# Nanobody substitutions against a bacterial RNA-binding protein

A positively charged arginine stood at one side of the site on this bacterial RNA-binding protein, beside a short loop and a pair of leucines. The binder was a nanobody (VHH), numbered here sequentially along its chain. All structures and outcomes came from computer prediction, and none was measured in an assay.

Target sequence: MRTVSRMDYQPGCLARSLAGHDKGQYYVILSVDGERALLADGRTRTQGHPKRKNIRHIQVVKNCLVREFPVSDEELYARLKSFVECISGVGER

Starting nanobody: EVQLVESGGGVVQPGGSLRLSCVASRILFDDDIFAWYRQTPGNQRDWLATIASPRTILYADSVKGRFTVSRDNAKNTVYLQMNSLRPEDTALYYCRDGDSGYWGQGTLVTVSS

Here is the predicted structure of the unmutated complex.
């Protein structure tokens, strides 16, 4: 039996925090090492100042938001913001 | 509060190599996050590399394959080995504690022909 899905935690995926003071915030996964993920949004948490969370405390929302690294923090933020605004209805055209 | 002191900057010819050091005021562990940045006058600090664990090291496209980050926890030191240096690598180089966000004071690297 396999319980692994396409929503597995991988670099480039968009994730949402499920717990802690940042609950509900969105990040791009930079890396996964064991059960620990490094996360960045390109603004508050950058690739030089990332957030570390257990994968159990995040939910993958979209695969392949970022297809290839490296990318700049500006591009990370732009892609993240564009997608989050799309799914929340906040970003009007 | 974490203090970071960069050193090892200097003048080097194009194609040359230089190794920068960043000494932290705290004991370092393998999962501590450190990053290197550089800045030219009038511009924002550019992210270059992050070391988050022995297995997780990230590089900006502009330096990938030329620069290598490493650490020596016994010496509380993070290194940036810079090879194949180019004039556009001339900048003030900063170390940043990736967990706390604190910056060092910087060390100047000049690559001139």
């Amino acid at each position: 039996m396999r319980t692994v899905s396409r929503m597995d935690y991988q670099p480039g995926c968009l994730a949402r925090s499920l717990a802690g003071h940042d609950k509900g915030q969105y990040y791009v996964i930079l890396s996964v090492d064991g059960e620990r993920a490094l996360l960045a949004d390109g603004r508050t948490r950058t690739q030089g100042h990332p957030k570390r969370k257990n994968i159990r405390h995040i939910q993958v929302v979209k695969n392949c938001l970022v297809r290839e690294f490296p990318v700049s923090d500006e591009e990370l933020y732009a892609r993240l913001k564009s997608f989050v605004e799309c799914i929340s209805g906040v970003g009007e055209r | 509060e974490v203090q970071l002191v960069e050193s090892g900057g200097g003048v080097v010819q194009p194609g040359g190599s230089l190794r920068l050091s960043c000494v932290a005021s705290r004991i370092l562990f393998d999962d501590d996050i450190f990053a290197w940045y550089r800045q030219t006058p009038g511009n924002q600090r550019d992210w270059l590399a992050t070391i988050a664990s022995p297995r997780t090291i990230l590089y900006a496209d502009s330096v990938k394959g030329r620069f290598t980050v490493s650490r020596d926890n016994a010496k509380n030191t993070v290194y940036l080995q810079m090879n194949s240096l180019r004039p556009e690598d001339t900048a003030l180089y900063y170390c940043r504690d990736g967990d706390s966000g604190y910056w060092g004071q910087g060390t100047l690297v000049t690559v001139s022909s």

That arginine, target R52, initially met binder D31, I33 and D99. The nanobody's CDR2 lay against target L30, D33 and L38, while residues from all three CDRs and the framework touched the target's Q47–P50 loop. Each candidate was built on, and compared with, the incumbent, the best design up to that point. All substitutions were in the binder.

## 1. L28D, D32H and A52D

In CDR1, L28 and D32 had no steady target contact, while A52 in CDR2 packed against target L38. Predicted affinity increased greatly, and this candidate became the incumbent.

D28 remained free, H32 grazed target R52, and D52 added a salt bridge to that arginine while keeping L38. Binder W47 also gained contact with target G48, and binder T56 with target L38. The charge pairing may have helped, but no single substitution could be credited.

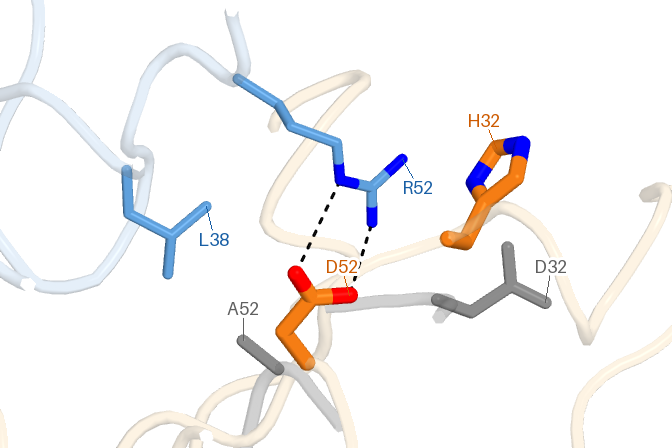
A52D and D32H beside target L38 and R52, with old side chains gray, new ones orange and target residues blue. Dashes in these pictures mark polar contacts in a single prediction; a bond that most other predictions lack is treated as absent in the text.

## 2. T56Y

The CDR2 residue T56 rested on target L38. With tyrosine there, computed binding went down sharply.

The nanobody adopted a different pose, with Y56 against target R2. The ring was probably hard to accommodate in the original arrangement.

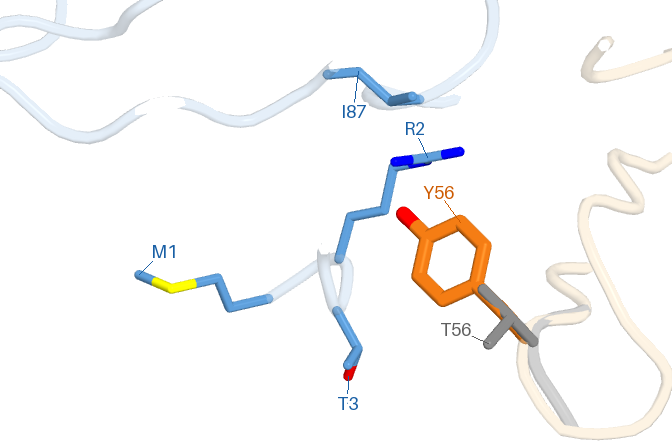
T56Y with target M1, R2, T3 and I87, the old binder overlaid on the new pose.

## 3. I33F, D52P and L58H

I33 in CDR1 touched target P50 and R52. In CDR2, D52 contacted target L38 and R52, and L58 lay on target L30. The predicted effect was strongly negative.

No reliable pose emerged. A bulkier ring, a backbone-restricting proline and a more polar side chain were all possible causes.

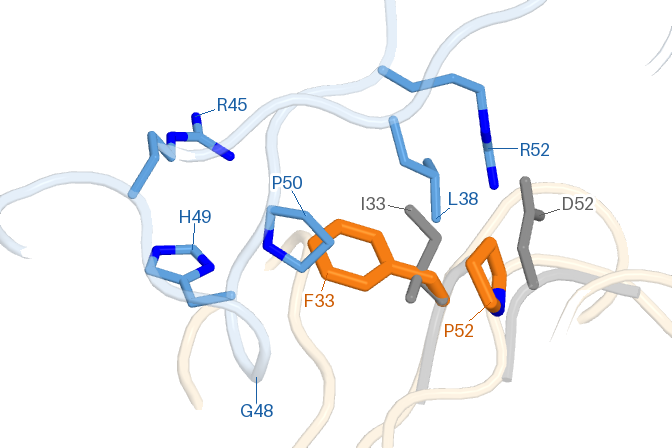
I33F and D52P, overlaid on the earlier pose, with target L38, R45, G48, H49, P50 and R52.

## 4. T56S

Serine removed just a methyl group from T56, the CDR2 residue touching target L38. Predicted affinity was higher, and the substitution was carried forward.

S56 hydrogen-bonded to target S31, and binder S53 gained a hydrogen bond to target D33. The smaller side chain may have let CDR2 settle against these polar partners.

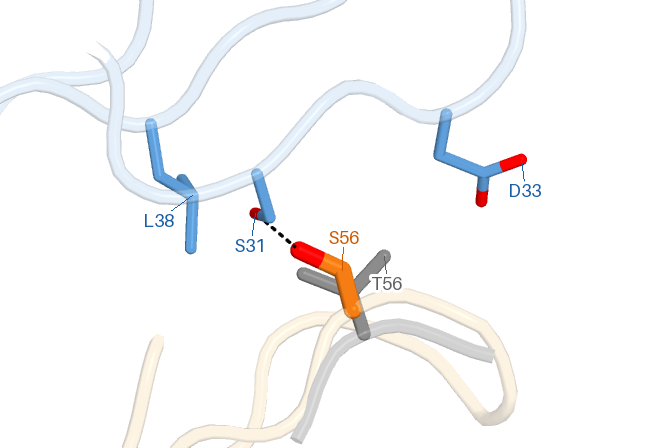
T56S with target S31, D33 and L38.

## 5. I33W

Tryptophan replaced I33, which sat against target P50 and R52. Predicted affinity decreased steeply.

The complex could not be modelled with confidence, suggesting that this CDR1 position had too little room for an indole ring.

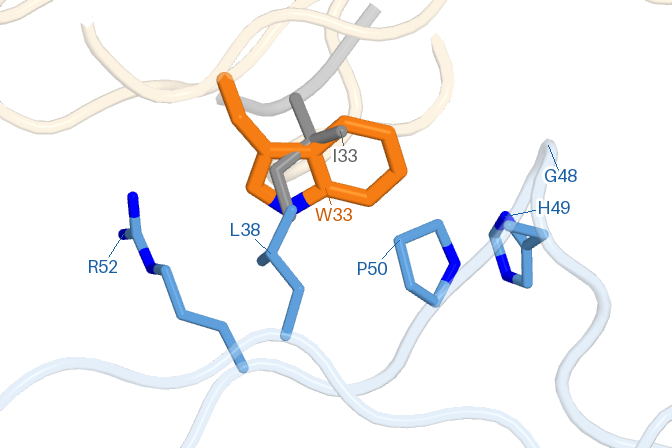
I33W with target L38, G48, H49, P50 and R52.

## 6. L58D

L58 made a hydrophobic contact with target L30. Aspartate in its place had a negative predicted effect.

The binder docked differently, with D58 only brushing target I87. A carboxylate was probably a poor partner for the target's leucine.

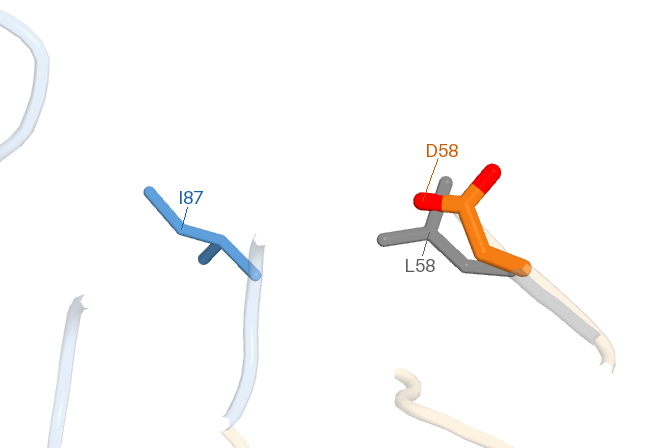
L58D with target I87, the old binder overlaid on the new pose.

## 7. S56W

The incumbent's S56 hydrogen-bonded to target S31. For the tryptophan candidate, predicted affinity was much lower.

In a different pose, W56 packed against target M1 and I87 and hydrogen-bonded to the M1 backbone. As with tyrosine, bulk seemed to disfavor the original fit.

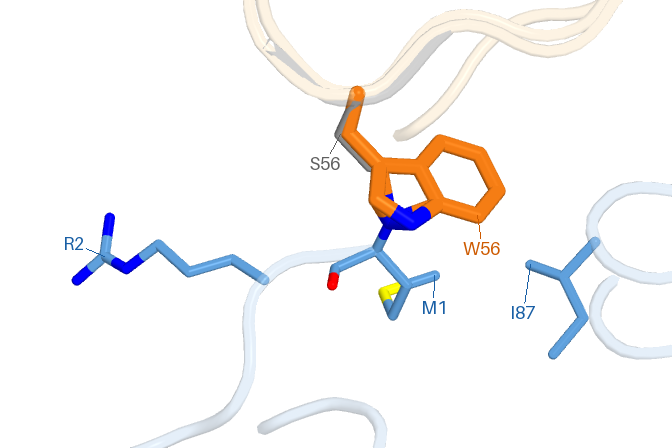
S56W with target M1, R2 and I87, the old binder overlaid on the new pose.

## 8. D31Q

D31 in CDR1 held target R52 through both a backbone hydrogen bond and a salt bridge. Computed binding stayed about level with glutamine, and the incumbent remained.

Q31 kept only the backbone bond, so the charge at this position appeared dispensable.

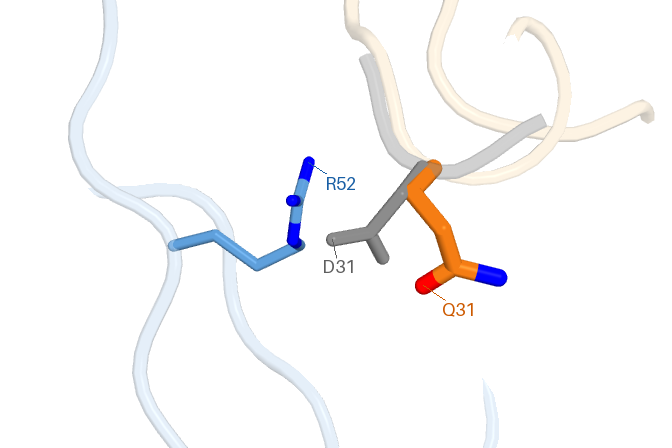
D31Q with target R52.

## 9. R96T

R96 in CDR3 made only marginal contact with target H49. Threonine increased predicted affinity, giving a new incumbent.

T96 had no steady target contact, so the contacts did not explain the gain. Removing a long, charged side chain that did little at the interface may have helped.

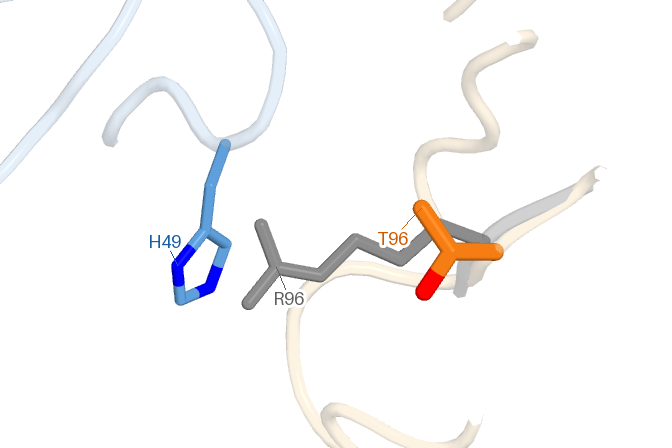
R96T with target H49.

## 10. D52E

Glutamate lengthened D52, which touched target L38 and paired with target R52, by one methylene. Computed binding went down by a wide margin.

The pose shifted: E52 hydrogen-bonded to target T46 and H49 and packed on the latter, while binder R55 lost target D33. The longer reach may have drawn the carboxylate to other partners, displacing CDR2.

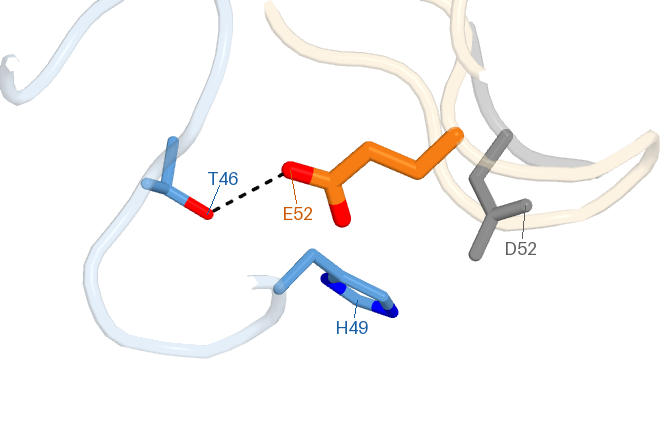
D52E with target T46 and H49, the old binder overlaid on the new pose.

## 11. D52L

Leucine brought similar size but no charge to D52's place against target L38 and R52. Predicted affinity was essentially unchanged, and aspartate stayed.

L52 packed against target R36 and L38, and binder I33 also reached L38. Binder D31 lost its salt bridge to target R52, while binder D99 gained one. These exchanges may have balanced out.

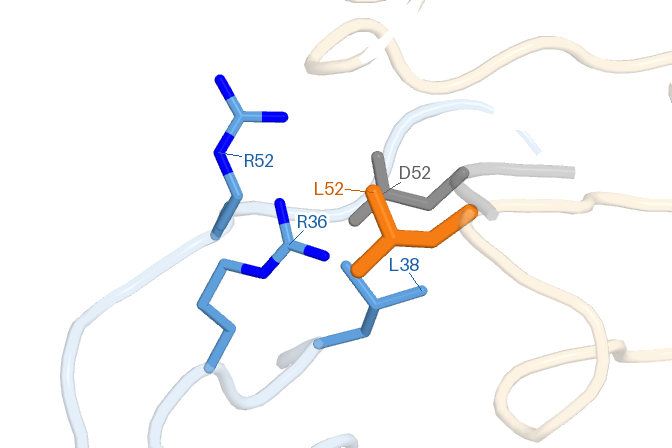
D52L with target R36, L38 and R52.

## 12. L58T

Threonine was put in place of L58, the partner of target L30. The predicted effect was large and negative.

No dependable pose was found. Like aspartate, threonine is shorter and more polar than leucine and probably could not supply the same hydrophobic contact.

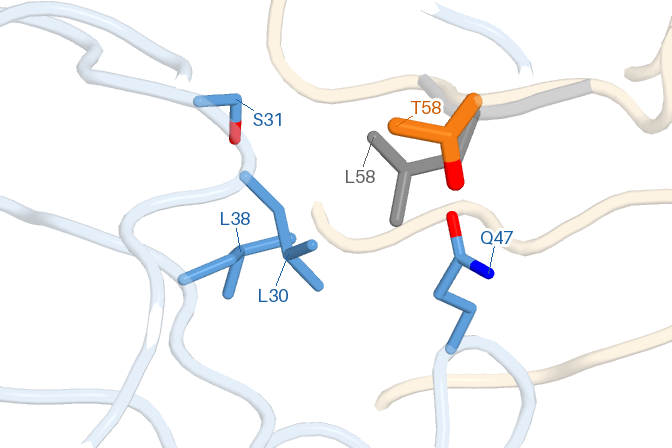
L58T, overlaid on the earlier pose, with target L30, S31, L38 and Q47.

## 13. H32N, R55T and S56T

H32 grazed target R52, while in CDR2, R55 leaned on target D33 and S56 bonded to target S31. Predicted affinity decreased markedly.

N32 still grazed the arginine, T55 scarcely reached target D33, and T56 bonded to D33 and touched target L38. Binder Y37 and W103 gained contact with target H49, but binder G98 lost its backbone bond there, and binder D31 its salt bridge. Undoing T56S plausibly contributed, though the other substitutions were not tested alone.

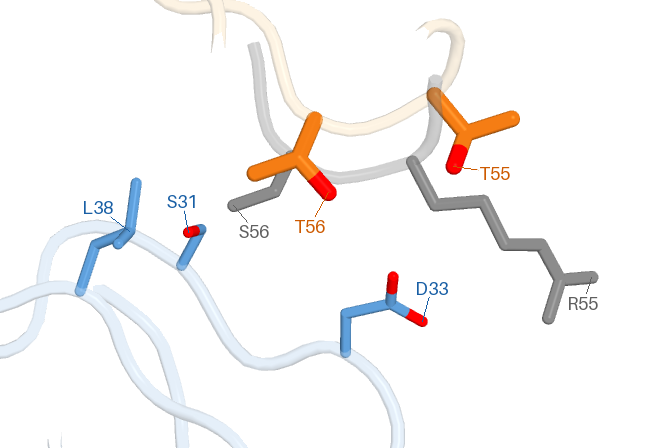
S56T and R55T with target S31, D33 and L38.

## 14. S56Y

Tyrosine was tried here in place of S56 and its hydrogen bond to target S31. Predicted affinity came out far lower.

The prediction settled on no trustworthy pose, again suggesting that a ring did not suit this position.

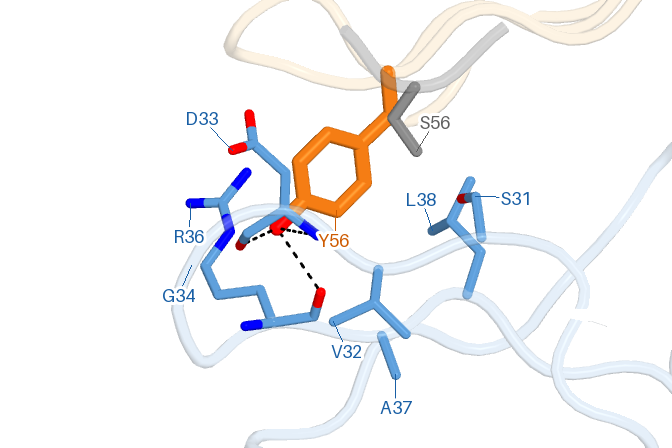
S56Y with target S31, V32, D33, G34, R36, A37 and L38.

## 15. D52A

This candidate returned D52, which contacted target L38 and R52, to the starting alanine. The predicted effect was neutral, leaving the incumbent in place.

A52 kept the L38 contact, but the salt bridges from binder positions 52 and 31 both disappeared. They were evidently not essential in this background, which cautioned against crediting A52D alone for the first candidate's gain.

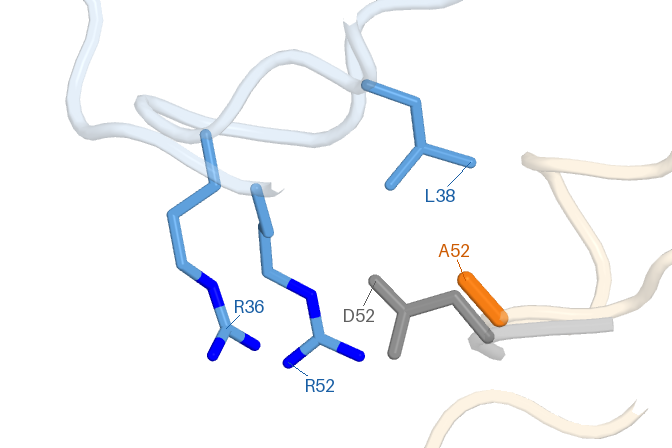
D52A with target R36, L38 and R52.

## 16. D52L, S53R and R55G

Within CDR2, D52 met target L38 and R52, S53 hydrogen-bonded to target D33, and R55 packed against that same aspartate. Computed binding went down heavily.

No credible pose remained. Since D52L alone was tolerated, the likelier cause was disrupting both contacts to target D33, although S53R and R55G could not be separated.

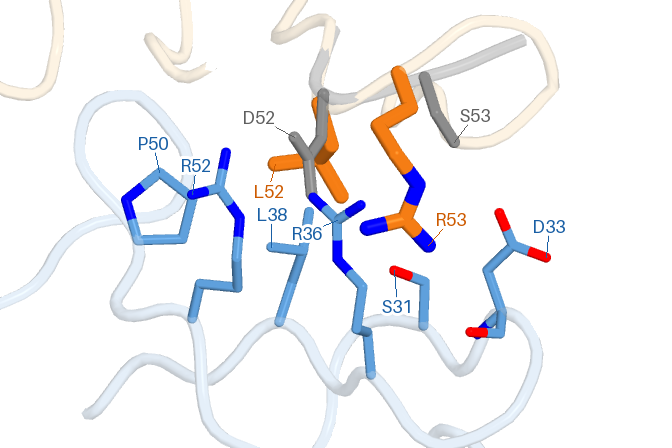
D52L and S53R, overlaid on the earlier pose, with target S31, D33, R36, L38, P50 and R52.

## 17. D52H, R55D and S56W

These CDR2 substitutions replaced D52 (against target L38 and R52), R55 (against target D33) and S56 (bonded to target S31). Predicted affinity was substantially lower.

H52 kept only L38, and D55 had no steady contact. W56 bonded to target S31 and spread over S31–D33 and R36–L38, while binder Y37 gained hydrogen bonds to target T46, G48 and D73. However, binder D31 lost its salt bridge, W47 its contact with target G48, and S53 its bond to target D33. Tryptophan's bulk and an added acid near target D33 may both have hurt.

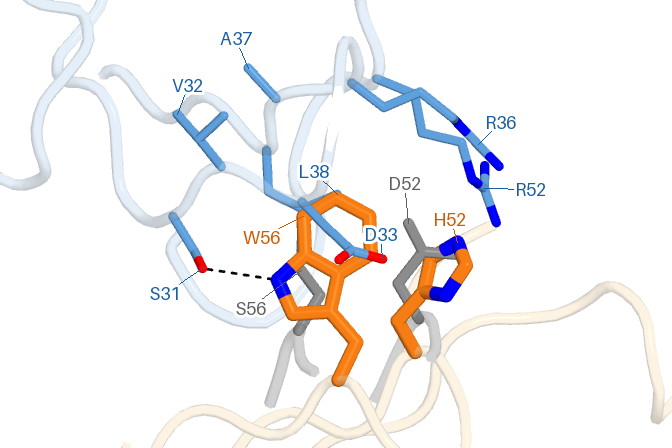
S56W and D52H with target S31, V32, D33, R36, A37, L38 and R52.

## 18. T50V, Y59I and D99G

T50 in CDR2 hydrogen-bonded to the backbone of target Q47 and touched target P50. Y59 (CDR2) and D99 (CDR3) only skimmed target P70 and H49, respectively. The predicted effect was strongly negative.

V50 packed on target G48 and P50 without the hydrogen bond, I59 had no steady contact, and G99 still skimmed H49. Binder A35 lost target G48, whose backbone now bonded to binder Y37. Losing threonine's hydroxyl was a plausible cause, but was not isolated.

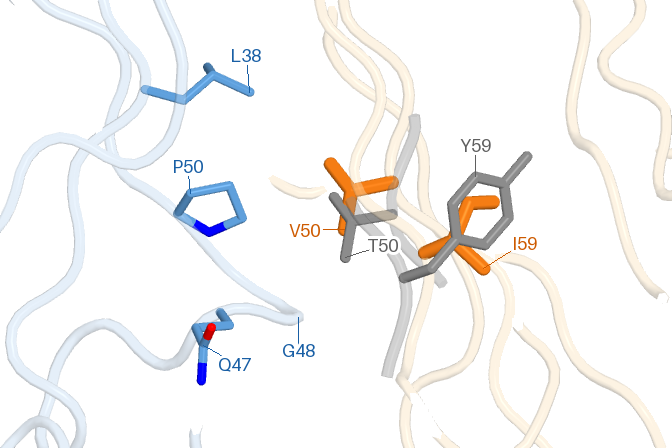
T50V and Y59I with target L38, Q47, G48 and P50.

## The best design

Candidate 9 was the best overall, carrying L28D, D32H, A52D, T56S and R96T. Its interface was modelled confidently, and its predicted affinity was far higher than the starting nanobody's.

Final nanobody: EVQLVESGGGVVQPGGSLRLSCVASRIDFDDHIFAWYRQTPGNQRDWLATIDSPRSILYADSVKGRFTVSRDNAKNTVYLQMNSLRPEDTALYYCTDGDSGYWGQGTLVTVSS

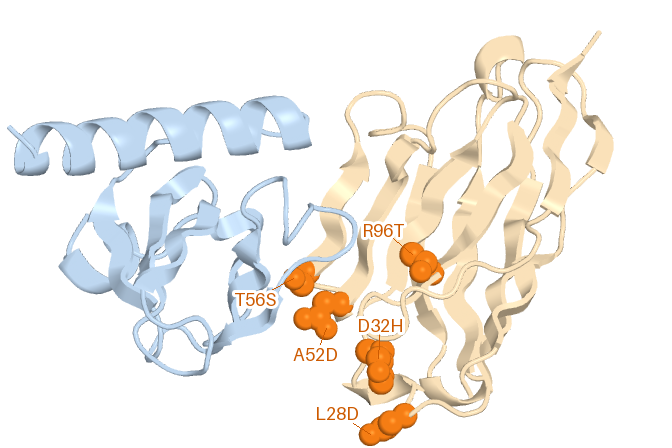
The final complex, with the target pale blue, the binder pale orange and side chains differing from the start as orange spheres.

## What the target wants from a binder

The predictions favored a small hydroxyl side chain at binder position 56, facing target S31, leucine at 58 against target L30, and isoleucine at 33 against target P50 and R52. They also supported keeping binder T50 at the target Q47 backbone and binder S53 and R55 at target D33, though only through combined substitutions. Binder A35, Y37, W47 and G98 held the target's Q47–H49 stretch, and D61 and K64 touched target P70, but none was varied.

Binder position 52 accepted aspartate, leucine or alanine against target L38, and the salt bridges from positions 31 and 52 appeared optional. Threonine was preferred to arginine at 96. The predictions argued against bulky aromatics at 33 or 56, shorter polar residues at 58, and glutamate at 52.